Design review of a nanobody against Hymenobacter immunity protein 50

Target, immunity protein 50 (possibly a single domain of it): MNNLPDFIAIYGDLHDALVEQVRTMYAPEGLTLQVTVQCMKQIDEGEWVFLDMTFEHVQEFRLPLDTRTQVIFELTAVVWGDKFVFDFLPRYIPPQGIDEHRESYFYLVCSAFDVRERSMTSI

Starting nanobody: QVQLAESGGGLVQPGGSLRLSCSASGGSFSLSTMGWYRQAPGKQRELVASIYLGDRIVTNYADSVKGRFTISRDNVEKRVYLEMNNLKPEDTAVYYCNAKRRSTRYWGQGTQVTVSS

Predicted structure:
């Protein structure tokens, strides 16, 4: 999945999602970040899934010092020009423009993304 | 419907301490993540601290309060606390308790904290 409206419709703001892994991968073509979370697709249904989010051509990012265990309280994901902003730990509510996202504690700006869901029972 | 109530604000001198409390009532569901936000006049509401309490415990703090503020939670009484030490004039704001259920965000009415000599 690589459509932001569809992502928001299925996964919402990732409230209470548990960050399992953050990987940076450097290549001549650009920087790729991969974020793996456990999340609930609907809050009251109790279905928990793994979500592998791949962010391509990352232009800027900030990670918390300790990325081993993070919990997403509220994701803000927006289109900014021809790019995407994913803000996993906003400083401000709501963030107003790119400059406020840049003050956040866990965010990235990328040109493309892909999201893959995995069942917890099949892996 | 979730209802949040803050208490413990007040006027304190620089270097002083306050303890904010927030109780959650209403609804029949568990609140895994709760937090504190603050808003000074003419400024945006900003994160102070958050706590997730589930199969792991995760806290986050704004850089400006790290080492001075401590968030904690009492699951038996469904309360969240903010211990504020070494208070500075820039900590002056209305402090709001926050919780979410699904995609709905709930705010308390806020408690005023004023740090002035």
């Amino acid at each position: 999945m690589n459509n932001l409206p569809d992502f928001i419709a299925i996964y919402g703001d990732l409230h209470d999602a548990l960050v399992e892994q953050v990987r940076t991968m450097y290549a001549p073509e650009g920087l790729t970040l991969q974020v793996t979370v456990q999340c609930m697709k609907q809050i009251d249904e109790g279905e928990w899934v793994f979500l592998d989010m791949t962010f391509e051509h990352v232009q800027e990012f900030r990670l918390p010092l300790d990325t081993r265990t993070q919990v997403i309280f509220e994701l803000t994901a927006v289109v900014w020009g021809d790019k995407f902003v994913f803000d996993f730990l906003p400083r401000y509510i709501p963030p107003q423009g790119i400059d406020e996202h840049r003050e956040s504690y866990f965010y990235l700006v990328c040109s493309a993304f892909d999201v893959r869901e995995r069942s917890m029972t099949s892996i | 419907q979730v209802q949040l109530a803050e208490s413990g604000g007040g006027l304190v001198q620089p270097g002083g301490s306050l303890r904010l409390s927030c109780s959650a009532s209403g609804g029949s569901f568990s609140l895994s993540t709760m937090g504190w936000y603050r808003q000074a006049p003419g400024k945006q509401r900003e994160l102070v601290a958050s706590i997730y309490l589930g199969d792991r415990i995760v806290t986050n703090y704004a850089d400006s309060v790290k080492g001075r503020f401590t968030i904690s939670r009492d699951n038996v009484e469904k309360r969240v606390y903010l211990e504020m030490n070494n208070l500075k004039p820039e900590d002056t704001a209305v402090y709001y308790c926050n919780a979410k259920r699904r995609s709905t965000r709930y705010w308390g009415q806020g408690t005023q904290v004023t740090v002035s000599s």

The site on the target combines acidic residues (Asp13, Asp16, Glu20, Glu74), hydrophobic ones (Leu18, Val71, Phe73) and a loop around Tyr92. Structures and binding outcomes here are all computed predictions, not measurements.

Numbering is sequential along each chain, not by an antibody scheme, and residues belong to the binder unless assigned to the target. Each variant is built on and compared with the reference, the best design so far.

Thr33His + Lys100Tyr changes two loops. In CDR1, Thr33 hydrogen-bonds to target Asp16 and touches target Phe73; in CDR3, Lys100 forms salt bridges with target Asp13 and Glu74. For this variant, the predicted strength of binding shrinks sharply. The binder cannot be placed reliably, so neither substitution can be singled out, and the starting design remains the reference.

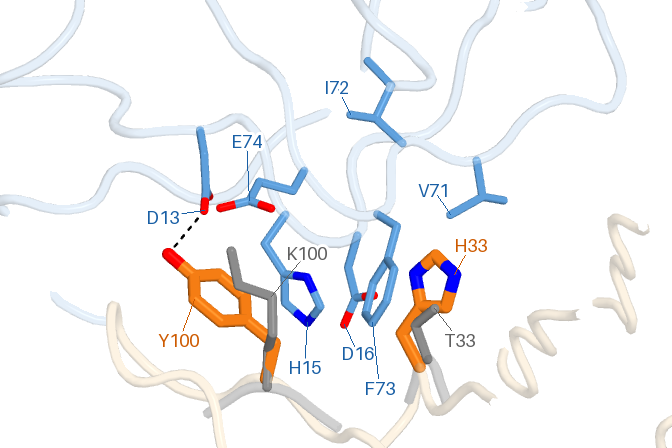
Thr33His + Lys100Tyr near target Asp13, Asp16, Phe73 and Glu74, with old side chains gray, new ones orange and target residues blue. Here and below, any dashes link polar atoms that lie close in one sampled model; the text goes by what most predictions agree on, which may be fewer bonds.

Val58Ala trims a CDR2 residue lying against target Gln70 and Val71. The predicted binding call is a gain, and the variant becomes the reference. Ala58 still touches target Val71, whose backbone now hydrogen-bonds with Asn60, while Glu46 and Leu47 add packing against target Arg91 and Leu89. The smaller side chain may let the neighboring framework settle closer.

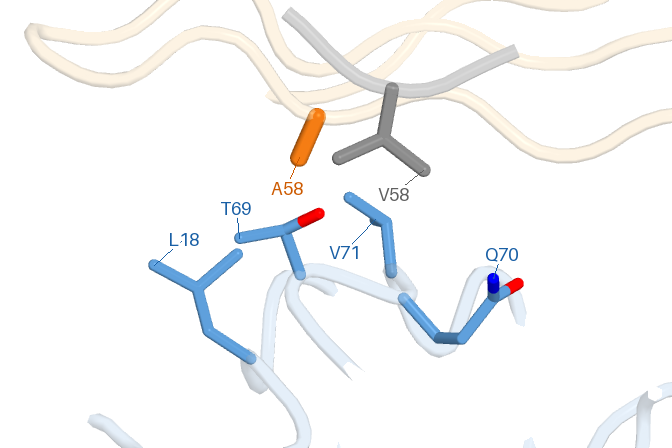
Val58Ala beside target Gln70 and Val71.

Met34Gly + Lys100Ser replaces a CDR1 residue grazing target Phe73 and the lysine that now engages target Asp13 and His15. When the pair is applied, modelled contact with the target weakens greatly. Ser100 touches target His15 but has no salt bridge, and Arg105 takes up target Asp13. The lost charge may matter, as may removing a methionine that usually supports the fold.

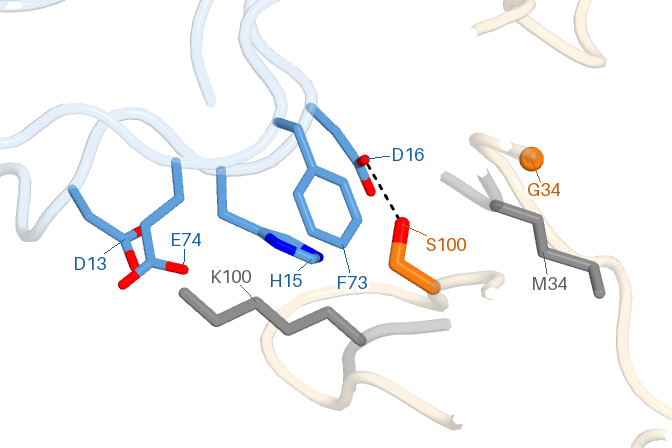
Met34Gly + Lys100Ser near target Asp13, His15 and Phe73.

Lys100Phe alone puts an aromatic ring in place of that partner of target Asp13 and His15. This binder is predicted to underperform the reference. Phe100 keeps the backbone hydrogen bond to target His15 and lies against target Asp13 and Glu74, but packing apparently cannot replace a positive charge beside these carboxylates.

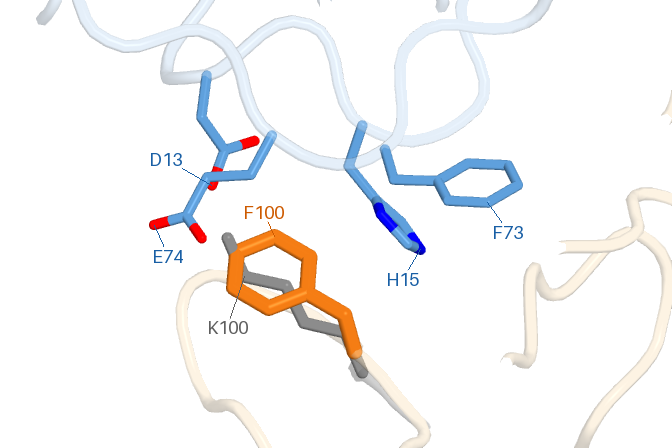
Lys100Phe among target Asp13, His15, Phe73 and Glu74.

Ser32Tyr enlarges a CDR1 residue that hydrogen-bonds to target Asp16. The computed strength of binding falls steeply. Tyr32 finds no lasting partner, and packing against target Leu18 and Leu89 is lost elsewhere, suggesting that the ring does not fit and shifts the binder.

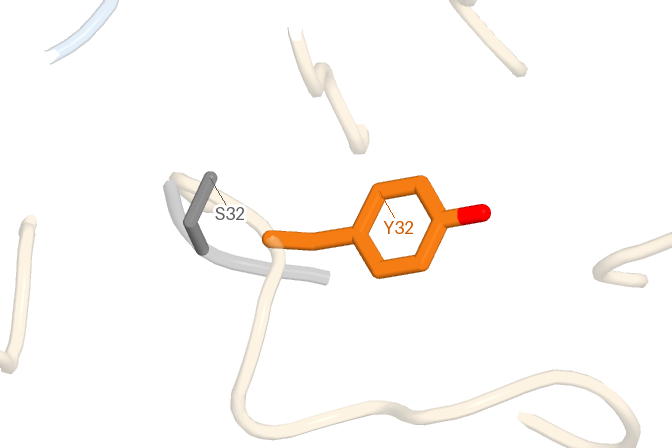
Ser32Tyr with the old binder laid onto the new pose and no target residue near enough to draw.

Tyr52Gly + Arg56Lys alters two CDR2 residues resting on target Leu18; the tyrosine also covers target Val71, and the arginine pairs with target Glu20. The predicted call is a loss. Gly52 only skims target Val71, and Lys56 holds no steady contact despite its charge. Either the missing ring or the missing salt bridge could be responsible.

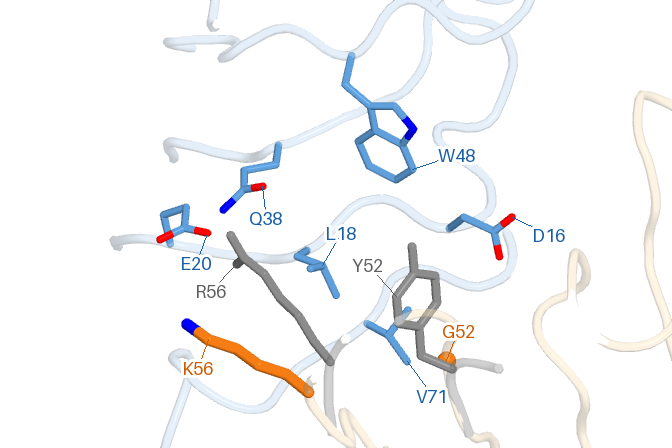
Tyr52Gly + Arg56Lys near target Leu18, Glu20 and Val71.

Tyr52Val swaps the ring on target Leu18 and Val71 for a short, branched side chain. With it applied, contact is expected to weaken greatly. No dependable binding pose emerges. A flat ring may suit this surface, though size alone is no explanation, since the variant containing Gly52 suffers less.

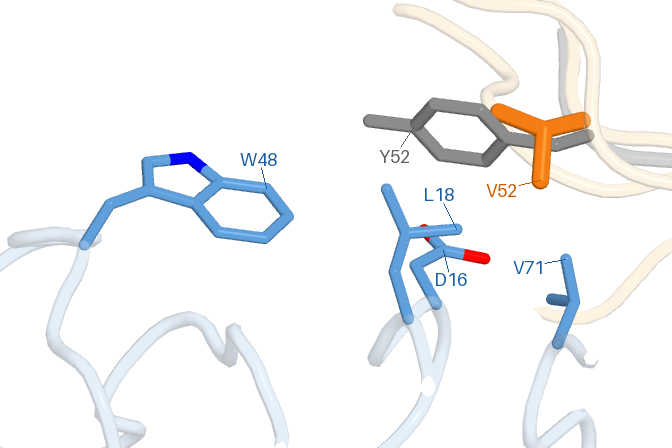
Tyr52Val beside target Asp16, Leu18 and Val71.

Asn98Ser + Ser103Arg changes CDR3, where Asn98 rests on target Phe73 and Ser103 has no regular partner. The binder is predicted to outperform the reference, and both substitutions carry forward. Ser98 hardly reaches target Phe73, which Arg105 now covers, while Arg103 packs against and hydrogen-bonds to target Gln42. That added reach is a plausible cause, although neither change is tested alone.

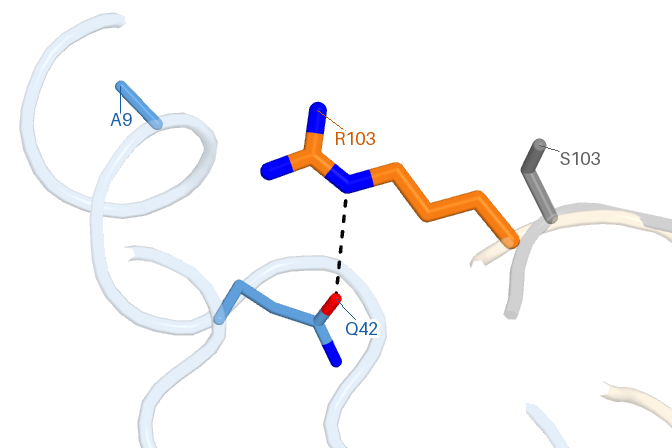
Ser103Arg near target Ala9 and Gln42.

Arg56Pro + Lys100Arg + Arg103Ser replaces the partners of target Glu20, of target Asp13 and Glu74, and of target Gln42, respectively. Predicted binding strength shrinks by a wide margin. Arg100 preserves the salt bridges, but Pro56 loses target Glu20 and the hydrogen bonds to nearby target backbone, and Ser103 loses target Gln42. Those two positions are therefore the likelier causes.

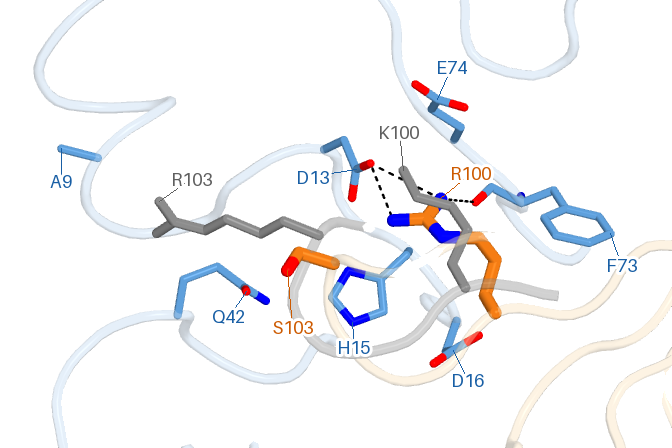
Lys100Arg + Arg103Ser near target Asp13, His15, Gln42 and Glu74.

Ser32Gly + Ser50Asp + Tyr52His replaces two serines in light contact, the first with target His15 and Asp16 and the second with target Val71, plus the ring on target Leu18 and Val71. The computed binding call is a gain, making this the reference. Gly32 and Asp50 remain marginal contacts, while His52 keeps the packing and adds a hydrogen bond to target Asp16. A polar ring seems suited to this border between hydrophobic and acidic surface, though the gain belongs to the three together.

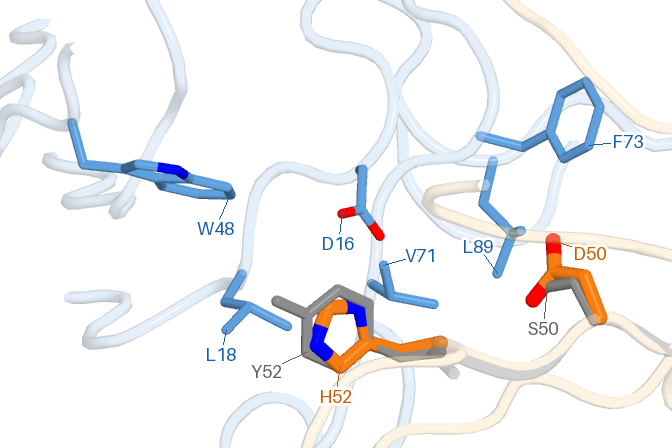
Ser50Asp + Tyr52His among target Asp16, Leu18, Val71 and Phe73.

His52Asn substitutes an amide for the ring that bonds to target Asp16. Once it is applied, modelled contact weakens severely. Asn52 still touches target Leu18 and Val71 but misses that hydrogen bond, and Gln44 and Arg103 lose contacts farther away. Polarity alone appears insufficient without histidine's reach and shape.

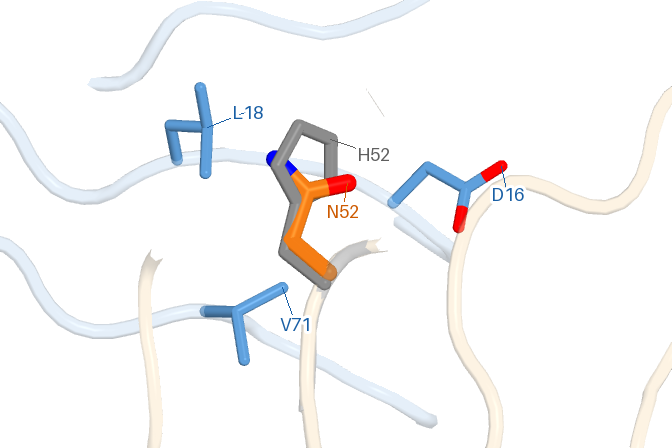
His52Asn beside target Asp16, Leu18 and Val71.

Ser98Asp adds a charge where serine just brushes target Phe73. The binder is expected to underperform the reference. Asp98 packs more fully against that ring, while Arg103 loses its packing on target Gln42. The cost probably comes from partly burying a carboxylate against a hydrophobic side chain.

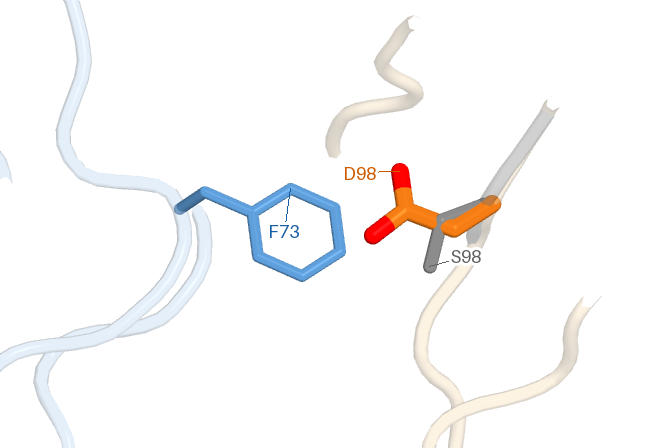
Ser98Asp beside target Phe73.

Gly32Pro + Arg103Tyr + Arg105Glu alters the glycine near target His15 and Asp16, the arginine bonded to target Gln42 and the backbone of target Ile8, and the arginine on target Phe73 and Glu74. Predicted binding strength drops drastically, and the complex has no trustworthy arrangement. Repulsion between Glu105 and target Glu74 is a reasonable suspect, but cannot be separated from the other changes.

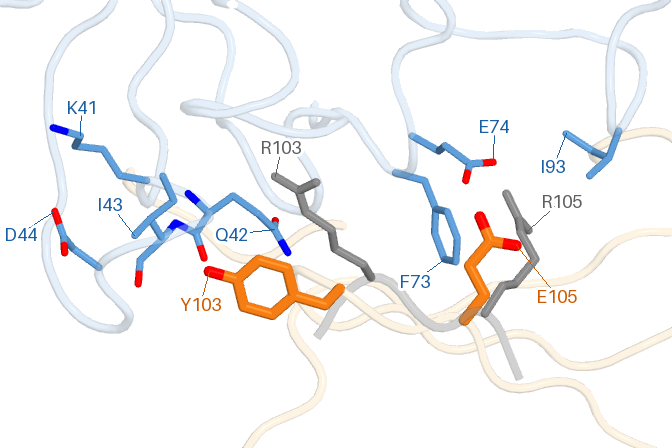
Arg103Tyr + Arg105Glu laid onto the earlier design's pose, near target Gln42, Phe73 and Glu74.

Gly32Tyr + Asp50Trp enlarges two residues with only glancing contacts, the first with target His15 and Asp16, the second with target Val71, Phe73 and Leu89. The predicted call is a large loss. Trp50 lies against target Val71 and Phe73, but Tyr32 has no stable partner, and Thr33 loses packing on target Asp16 and Val71. Bulk may be displacing CDR1.

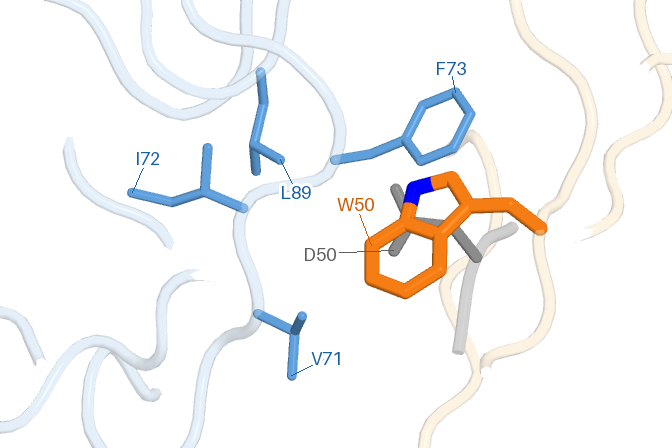
Asp50Trp near target Val71, Phe73 and Leu89.

Thr59Ser + Arg103Lys makes conservative changes to a CDR2 residue grazing target Thr69 and Gln70 and to the arginine bonded to target Ile8 and Gln42. With both applied, contact is predicted to weaken greatly. Ser59 stays peripheral, and Lys103 touches target Gln42 without the hydrogen bonds; His52 also loses its bond to target Asp16. This suggests that arginine's guanidinium group offers more than charge, though Ser59 may contribute.

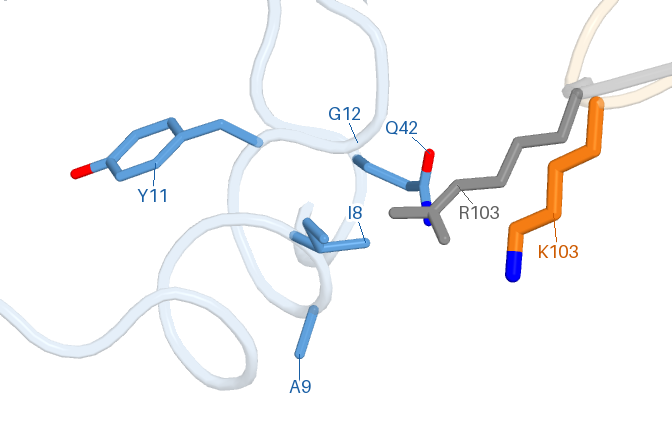
Arg103Lys near target Ile8, Ala9 and Gln42.

Gly32Tyr by itself replaces the glycine bordering target His15 and Asp16. The binder is predicted to fall far short of the reference and has no reliable pose. Tyrosine here is thus harmful even without Trp50, consistent with there being little room.

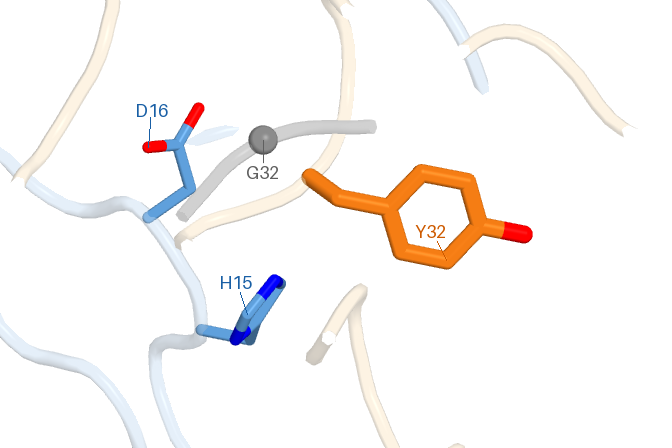
Gly32Tyr laid onto the earlier design's pose, beside target His15 and Asp16.

His52Tyr + Arg103Ser restores two starting residues at positions that hydrogen-bond to target Asp16 and to target Ile8 and Gln42. The modelled strength of binding shrinks. Tyr52 keeps the packing on target Leu18 and Val71, and Ser103 scarcely reaches target Gln42. Neither retains the hydrogen bonds, which likely explains the decline.

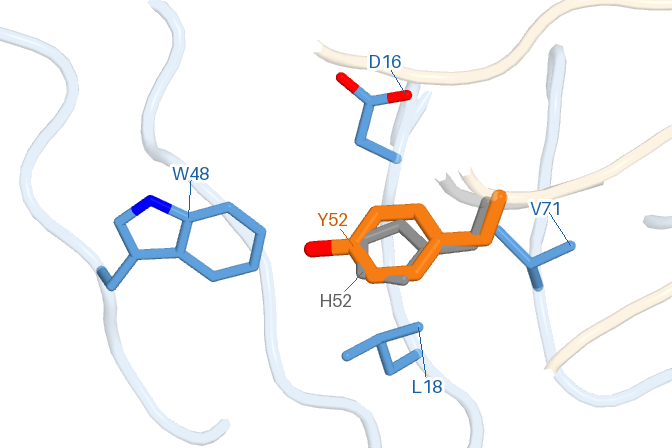
His52Tyr beside target Asp16, Leu18 and Val71.

The best design overall carries Ser32Gly + Ser50Asp + Tyr52His + Val58Ala + Asn98Ser + Ser103Arg. It is predicted to bind far better than the start, with a confidently modelled interface.

Final nanobody: QVQLAESGGGLVQPGGSLRLSCSASGGSFSLGTMGWYRQAPGKQRELVADIHLGDRIATNYADSVKGRFTISRDNVEKRVYLEMNNLKPEDTAVYYCSAKRRRTRYWGQGTQVTVSS

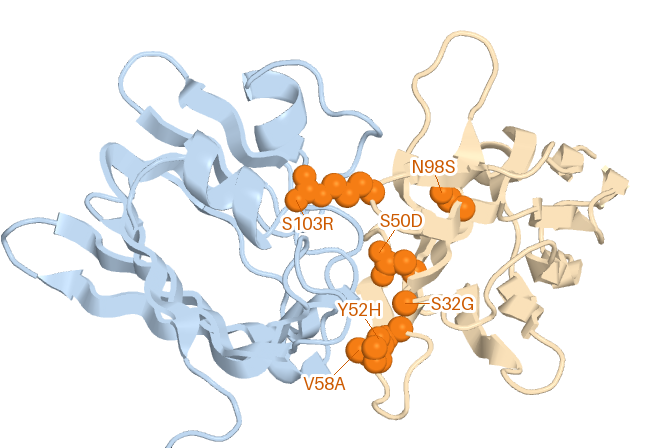
The final complex, with the target pale blue, the binder pale orange and side chains that differ from the start as orange spheres.

The predictions favor a positively charged CDR3 against this target: Lys100 paired with target Asp13 and Glu74, Arg105 on target Phe73 and Glu74, and Arg103 hydrogen-bonding to target Gln42 and the backbone of target Ile8. In CDR2 they favor His52, which joins packing on target Leu18 and Val71 to a hydrogen bond with target Asp16, along with Arg56 facing target Glu20 and a small alanine at 58. Thr33 adds another bond to target Asp16, though support for it and for these arginines comes only from combined substitutions. Framework residues 44 to 47, never varied, hold the target loop from Arg91 to Pro94, partly through backbone hydrogen bonds.

The predictions also favor keeping position 32 small and position 98 uncharged. They disfavor tyrosine at 32, valine or asparagine at 52, and trading the charge at 100 for extra packing.